# Mutations in a minibinder against a TlpA family protein disulfide reductase

The target was a TlpA family protein disulfide reductase from Gammaproteobacteria.

Target sequence: MKLLYSFLFLFCFSTIASETAPTPAQALNLAQYQGKVVLLDFWASWCGPCRQSFPWLNQMQQKYRDQGLVIIAINEDEERADAMQFLQKYPAQFSLVFDPQGELASHYQLQGMPTSIFLDRTGQIRFSHAGFFTAKTQDYEHEIQQLLQEDTK

Starting minibinder sequence: MSDAEKVRAYTRMFRRLTRFAERQGLLEDPENRRILEDFQRRFRRARRSADPARSGRLVLRRAELFFGGLDDPEIRAFLRDLLAEIAEVAQ

Folding the sequences together gives this model.
Amino acid sequence: MKLLYSFLFLFCFSTIASETAPTPAQALNLAQYQGKVVLLDFWASWCGPCRQSFPWLNQMQQKYRDQGLVIIAINEDEERADAMQFLQKYPAQFSLVFDPQGELASHYQLQGMPTSIFLDRTGQIRFSHAGFFTAKTQDYEHEIQQLLQEDTK
Amino acid sequence: MSDAEKVRAYTRMFRRLTRFAERQGLLEDPENRRILEDFQRRFRRARRSADPARSGRLVLRRAELFFGGLDDPEIRAFLRDLLAEIAEVAQ
């Protein structure tokens, strides 16, 4: 006597959502930096002063990384290739976010390039600077030091 | 506004930005002039693109951000007015 086994194969159709590139805000993901001092640097390949700011930002990231400084450079070039050409000459030793449609620039109401926005350890905007002036770099570093010395409690 | 009307408005705003930069002496710097000329070329290409109103607005916006980063005492007030006009046109 042969027993017939009927296996009912239940296909669970998982609709795998199409993987999409993150938006600039999702790539920025500021929530992951709670308790860090965050410097947002808005830049573009056509930005002359950005050639001077990038070496300084590299020094700041290296000097203060272990004290909780996170530098995130937000690119405003329309074409990624223009940004990549700039980076070949002026390498970034910090995080990059690409904003080709200007969504982050609009959200932060930028009025000039470059712009630096300094977030304290609670995520509040404390300082904002339009332009980069080499004569002011000690003032910029003093502001970084001030935010790093503040308690998160 | 139609897309053609938006493109004409952005073209006028780009001309106003250029005239402001000339009045303030900002284009005496050859790098500033070169960069403005590059934005002008990009704007002409944007007018021939698949979406001229959107592309033209983005080029104009980037040109504004460039000038807003220059050390000029009147630039912030001028650009504030221009930004308000762009937002109105884009509605």

All structures and binding effects described here came from computation, not from experiment.

## 1. R54E

The R54E mutant ranked about level with the starting design, and the mutation was not kept. Binder Arg54, in helix 3, had donated a hydrogen bond to target Gln101, whereas glutamate found no lasting partner. Elsewhere, binder Arg42 gained a salt bridge to target Glu78, and binder Asp71 lost contact with target Phe133. Either the hydrogen bond mattered little or these changes offset one another.

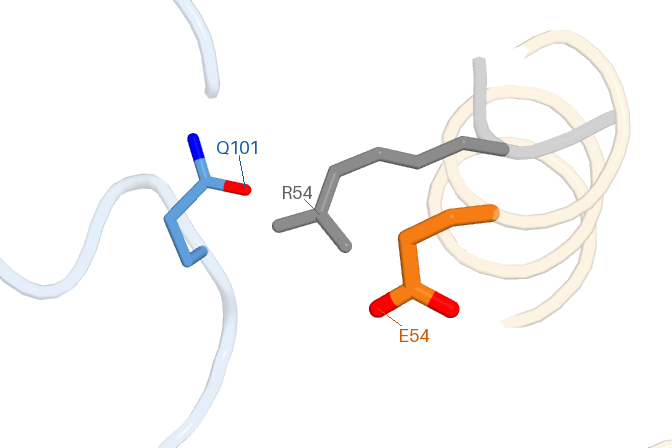
R54E near target Gln101, with the old side chain in gray, the new one in orange and the target in blue. Each close-up shows one of several predicted models, with close polar atoms joined by dashes; the discussion ignores those that don't recur across predictions.

## 2. I35R and R62K

Together, I35R and R62K sharply decreased predicted affinity. Binder Ile35 and Arg62 had both rested against target Trp46, and Arg62 had also contacted target Glu78 and hydrogen-bonded to the target backbone at Glu76 and Pro100. The mutant could not be placed reliably on the target. A new charge at position 35 or lysine's smaller set of hydrogen-bond donors could have been responsible.

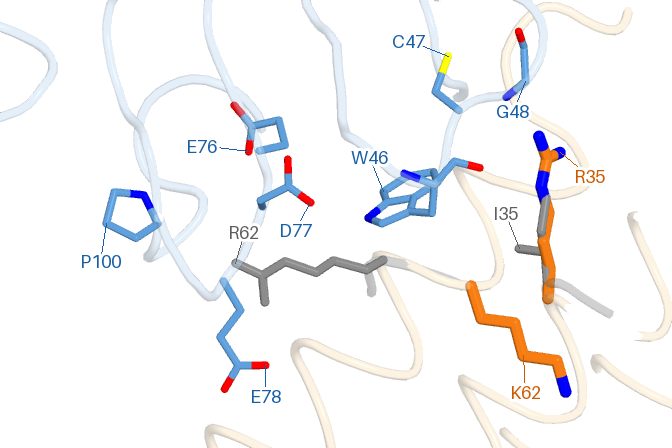
I35R and R62K laid onto the earlier design's pose, near target Trp46, Glu76, Glu78 and Pro100.

## 3. L79Y

L79Y was computed to be unfavorable relative to the starting design. Binder Leu79, in helix 4, had only grazed target Gln111, and tyrosine made no persistent contact. So small a change at the interface did not explain the result.

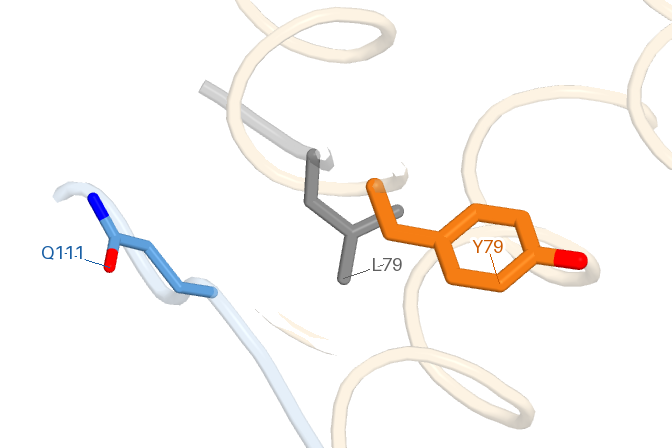
L79Y near target Gln111.

## 4. D38F

With D38F, predicted affinity increased greatly, and this mutant became the best design so far. Binder Asp38, in helix 2, had made no stable contact, but phenylalanine settled against target Trp46, joining binder Ile35, Phe39, Arg62 and Phe66 around that loop residue. An aromatic ring probably covered the broad, mostly nonpolar indole better than a short, charged side chain could. Binder Arg45 also gained a salt bridge to target Glu79.

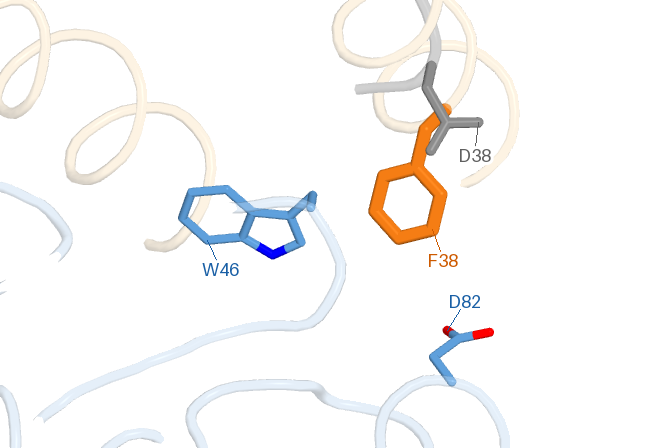
D38F with target Trp46 and Asp82.

## 5. F38I and F66L

The mutant carrying F38I and F66L ranked far lower than the best design so far. Both binder phenylalanines had lain against target Trp46, and without them no dependable binding arrangement emerged. Since isoleucine and leucine are also hydrophobic, ring size or flatness probably mattered at one or both positions.

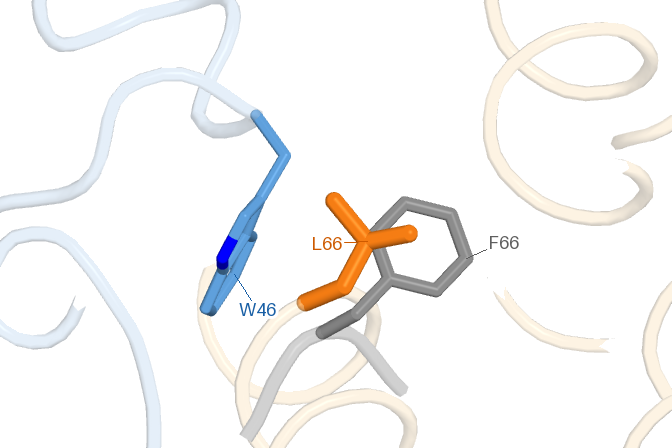
F66L beside target Trp46.

## 6. F66Y

F66Y left predicted affinity essentially unchanged and was not carried forward. Tyrosine at binder position 66, in helix 3, met target Trp46 as phenylalanine had. The retained ring apparently did the same job, with no evident benefit or cost from the hydroxyl.

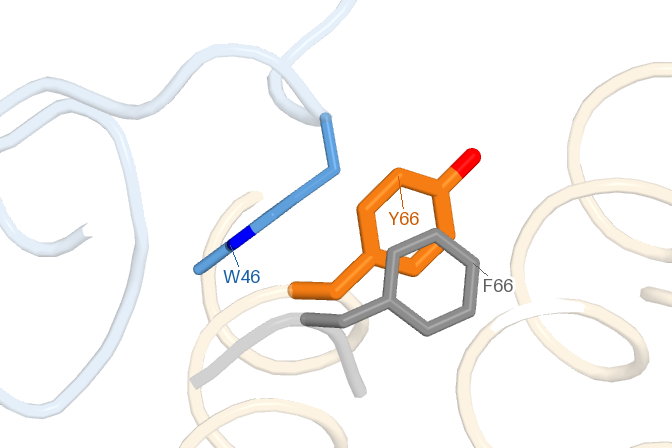
F66Y beside target Trp46.

## 7. F38Y and F39H

The combination of F38Y and F39H was expected to hurt considerably. Both new binder rings still touched target Trp46, and Tyr38 even added a hydrogen bond to target Asp82, although the salt bridge from binder Arg45 to target Glu79 disappeared. Polar groups give up favorable interactions with water when buried, so the more polar rings may have suited this spot poorly. Neither mutation was tested alone.

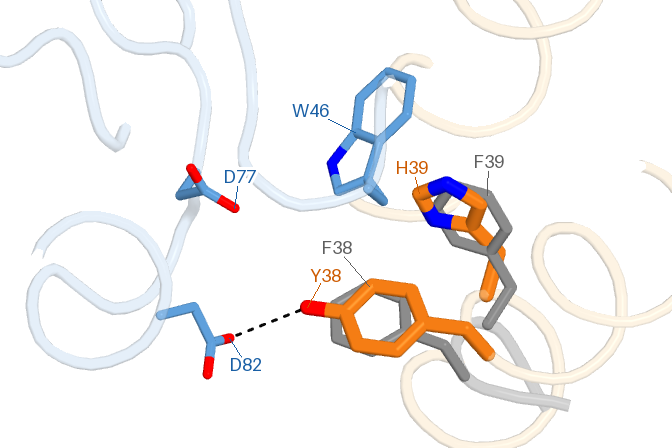
F38Y and F39H with target Trp46, Asp77 and Asp82.

## 8. R62E and L65K

Predicted affinity decreased steeply with R62E and L65K, and the binder's placement became uncertain. Binder Arg62 had lain along the target's acidic loop from Glu76 to Glu79, where glutamate would probably be repelled. Binder Leu65 had nestled against target Leu110, Gln111, Gly112 and Met113, with a backbone-to-backbone hydrogen bond to Met113. That uncharged stretch would offer little to a lysine, so either mutation could have contributed.

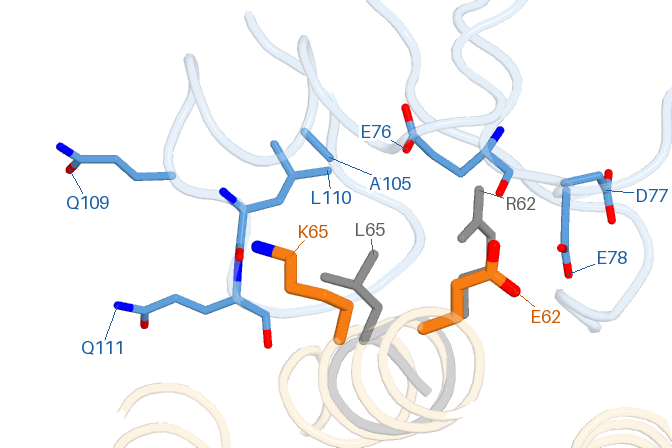
R62E and L65K laid onto the earlier design's pose, near target Glu76, Asp77, Glu78, Leu110 and Gln111.

## 9. S55R and E64A

The mutant with S55R and E64A ranked higher, so both mutations joined D38F in the best design so far. In helix 3, binder Ser55 had lacked a regular partner, while the longer, positive arginine formed a salt bridge with target Glu78. Alanine gave up only a glancing contact between binder Glu64 and target Gln111.

Binder Arg61 moved its hydrogen bond from the backbone of target Leu110 to that of Gly102 and came against target Ser106. Binder Arg76 gained a hydrogen bond to the backbone of target Ala130, while binder Arg62 stopped leaning on target Glu78. Both mutations made the binder more positive, which plausibly suited the acidic loop, but their shares could not be separated.

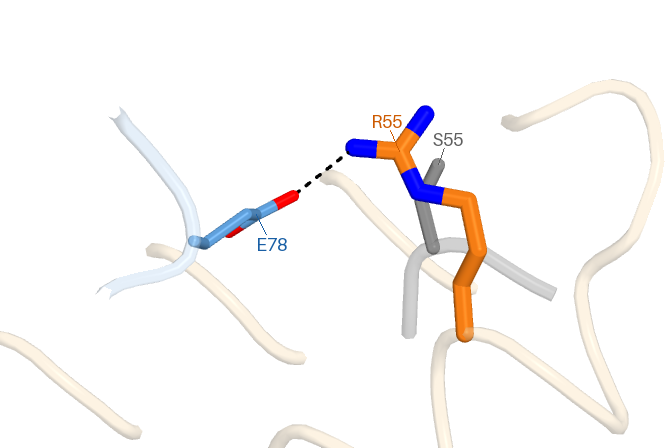
S55R with target Glu78.

## 10. F66G and R76P

F66G paired with R76P was computed to be strongly unfavorable. Glycine at binder position 66 kept almost none of the contact with target Trp46, and proline at position 76 removed the hydrogen bond to target Ala130. Both residues also tend to destabilize helices, so the fold may have suffered. Added contacts of binder Phe38 with target Trp46 and binder Arg62 with target Glu78 evidently did not compensate.

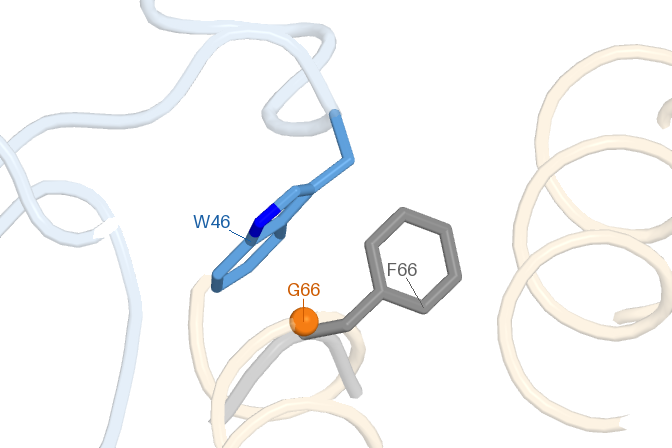
F66G beside target Trp46.

## 11. F66Y and L79V

Introduced together, F66Y and L79V were expected to enhance affinity, and both were carried into the best design so far. Binder Tyr66 kept the ring contact with target Trp46, and binder Val79 brushed target Gln111, where leucine had made no lasting contact in this background. Binder Phe38 gained contact with Trp46, while binder Arg61 left target Ser106.

F66Y alone had been neutral in an earlier background, which suggested a role for Val79 or for the combination. The modest contact changes did not settle the cause.

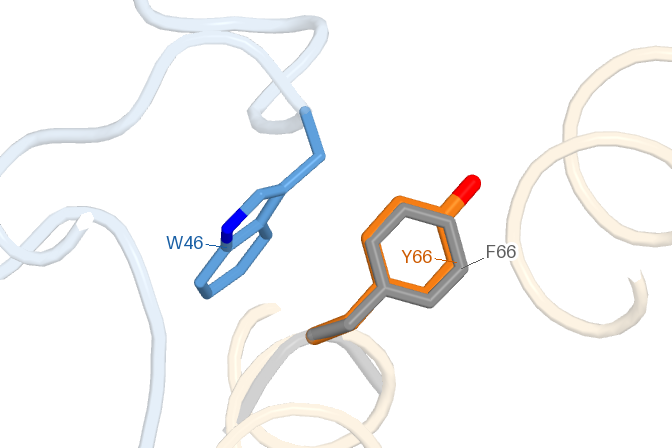
F66Y next to target Trp46.

## 12. I35A

I35A was computed to be roughly neutral and was not kept. Shortening binder Ile35 removed its contact with target Trp46, suggesting that it was a dispensable part of that cluster. Binder Arg34 also no longer sat close to the like-charged target Arg51, which may have offset some loss. Binder Arg62 exchanged its salt bridge to target Glu76 and hydrogen bond to the target Asp99 backbone for contact with target Glu78.

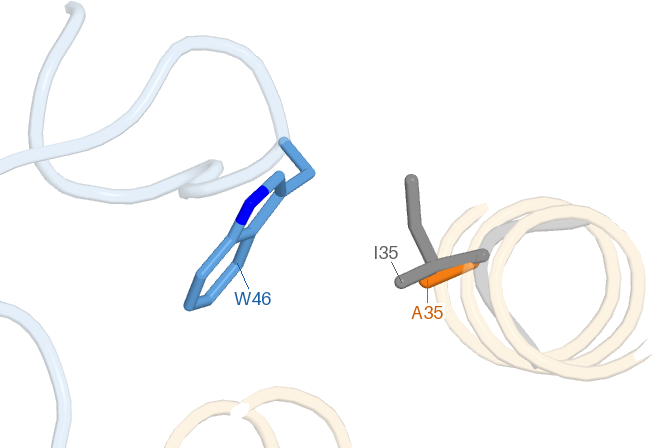
I35A beside target Trp46.

## 13. L58P and L65M

The L58P and L65M pair was expected to reduce affinity. Binder Leu58 had rested on target Gln101, which proline scarcely reached, and binder Arg54 lost its hydrogen bond to the same residue. Binder Met65 preserved most of leucine's contacts, including the backbone hydrogen bond to target Met113, but lost target Gln111. Proline may have distorted helix 3, though a poorer fit of methionine was also possible.

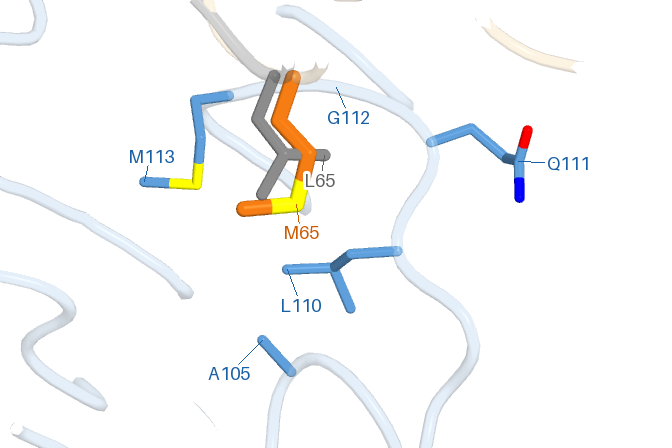
L65M with target Ala105, Leu110, Gln111, Gly112 and Met113.

## 14. R54M

R54M made little difference to predicted affinity, leaving the best design so far in place. Methionine replaced the hydrogen bond from binder Arg54 to target Gln101 with a faint touch. Binder Asp71 gained a salt bridge to target Lys136, and binder Arg62 exchanged contacts as it had with I35A. As with R54E, the result suggested that the Gln101 hydrogen bond was expendable.

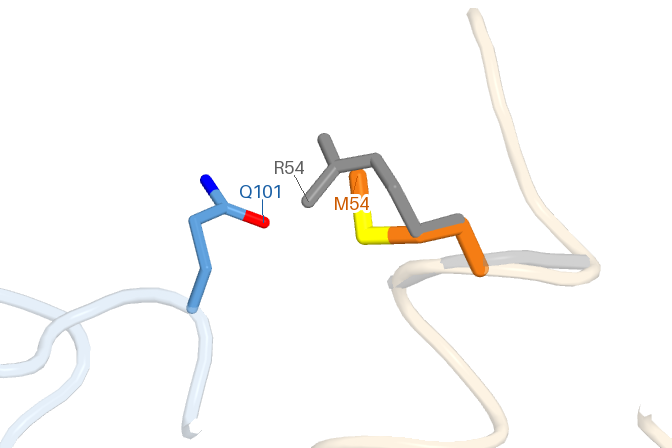
R54M near target Gln101.

## 15. R62V

The R62V mutant ranked far lower. Binder Arg62 had combined contact with target Trp46, a salt bridge to target Glu76, and hydrogen bonds to the target backbone at Glu76, Asp99 and Pro100. Valine kept only the tryptophan contact, pointing to the importance of arginine's long reach and charged tip.

Binder Glu31, Ile35 and Arg45 also lost their respective contacts with target Arg51, Trp46 and Glu78, while binder Arg80 picked up target Gln111.

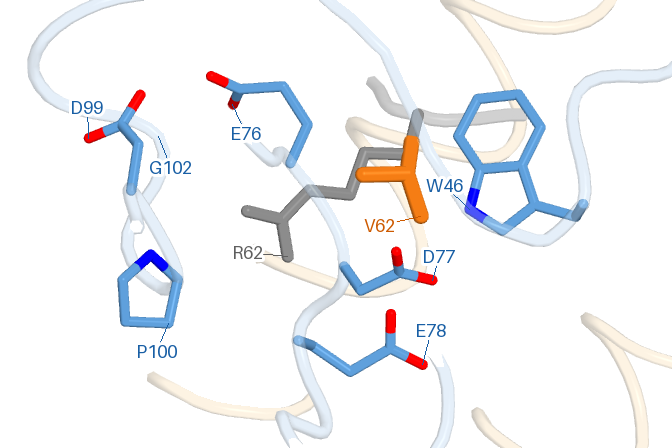
R62V with target Trp46, Glu76, Asp99, Pro100 and neighboring residues.

## 16. E31D and R62K

Predicted affinity decreased when E31D was combined with R62K. The shorter aspartate at binder position 31 lost the salt bridge to target Arg51. Binder Lys62 still touched target Trp46 and bonded to the target Glu76 backbone, but lacked arginine's other polar contacts. Binder Arg45 lost its salt bridges to target Glu78 and Glu79, while binder Asp71 gained one to target Lys136. Preserving charge apparently did not make up for altered length and geometry at one or both sites.

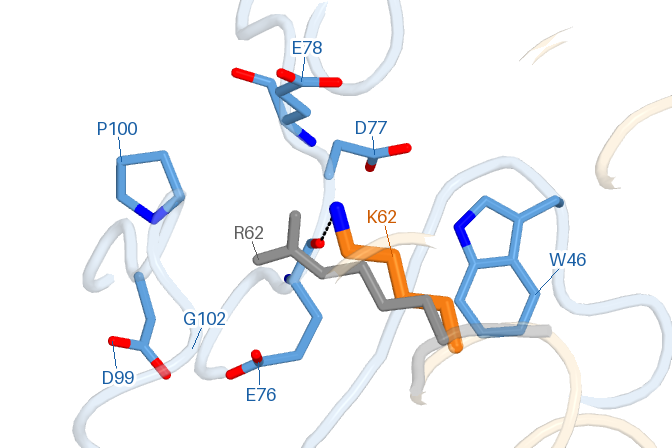
R62K with target Trp46, Glu76, Asp99, Pro100 and neighboring residues.

## 17. R62Y

R62Y was expected to reduce affinity severely, and no trustworthy model of the complex resulted. A rigid, neutral ring probably could not reproduce the salt bridge and backbone hydrogen bonds of binder Arg62, even though aromatic residues suited other positions around target Trp46.

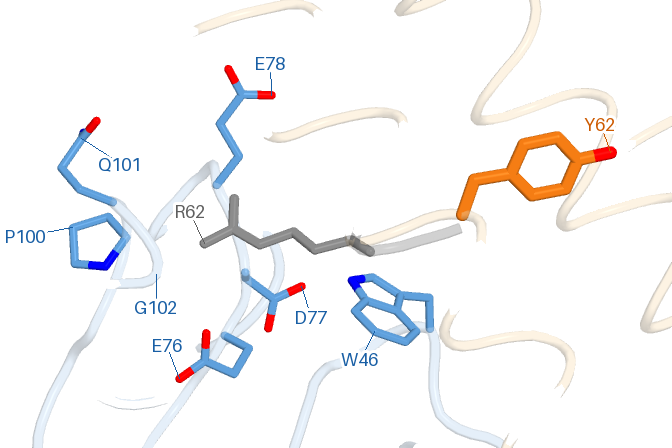
R62Y laid onto the earlier design's pose, near target Trp46, Glu76, Glu78 and Pro100.

## The final design and what the predictions favored

Mutant 11 was the best design overall. It carried D38F, S55R, E64A, F66Y and L79V, ranked far higher than the starting design, and had a confidently predicted interface.

Final sequence: MSDAEKVRAYTRMFRRLTRFAERQGLLEDPENRRILEFFQRRFRRARRSADPARRGRLVLRRAALYFGGLDDPEIRAFVRDLLAEIAEVAQ

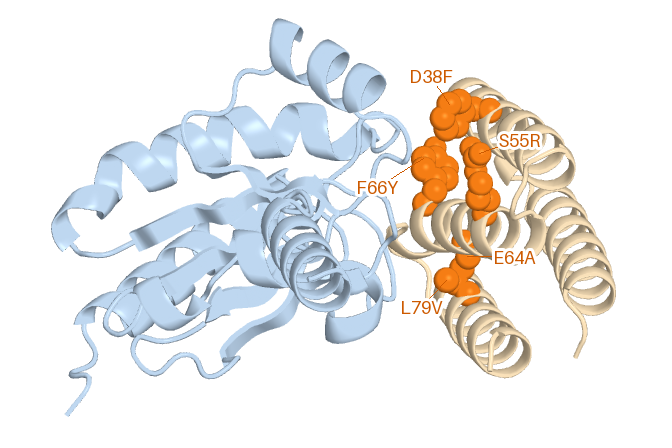
The final complex, with the target in pale blue, the binder in pale orange and side chains that differ from the start as orange spheres.

Above all, the predictions favored aromatic rings around target Trp46 and arginine at binder position 62. Phenylalanine suited binder positions 38 and 39, and either phenylalanine or tyrosine suited position 66. Arg62 linked this cluster to target Glu76 and nearby backbone groups, and every mutant that replaced it ranked lower.

Around that core, the favored design placed arginines at binder positions 42, 45 and 55 against the acidic patch of target Glu78, Glu79 and Asp82. It also kept binder Leu65 on the target loop from Leu110 to Met113, and binder Glu31 opposite target Arg51, although none of these positions was tested alone. Binder position 54 tolerated glutamate or methionine, and position 35 tolerated alanine.

The predictions argued against replacing binder Arg62 or putting tyrosine at position 79. Less directly, the paired mutations argued against aliphatic or more polar replacements at positions 38 and 39, loss of the ring at 66, positive charge at 35 or 65, and proline or glycine within the interface helices.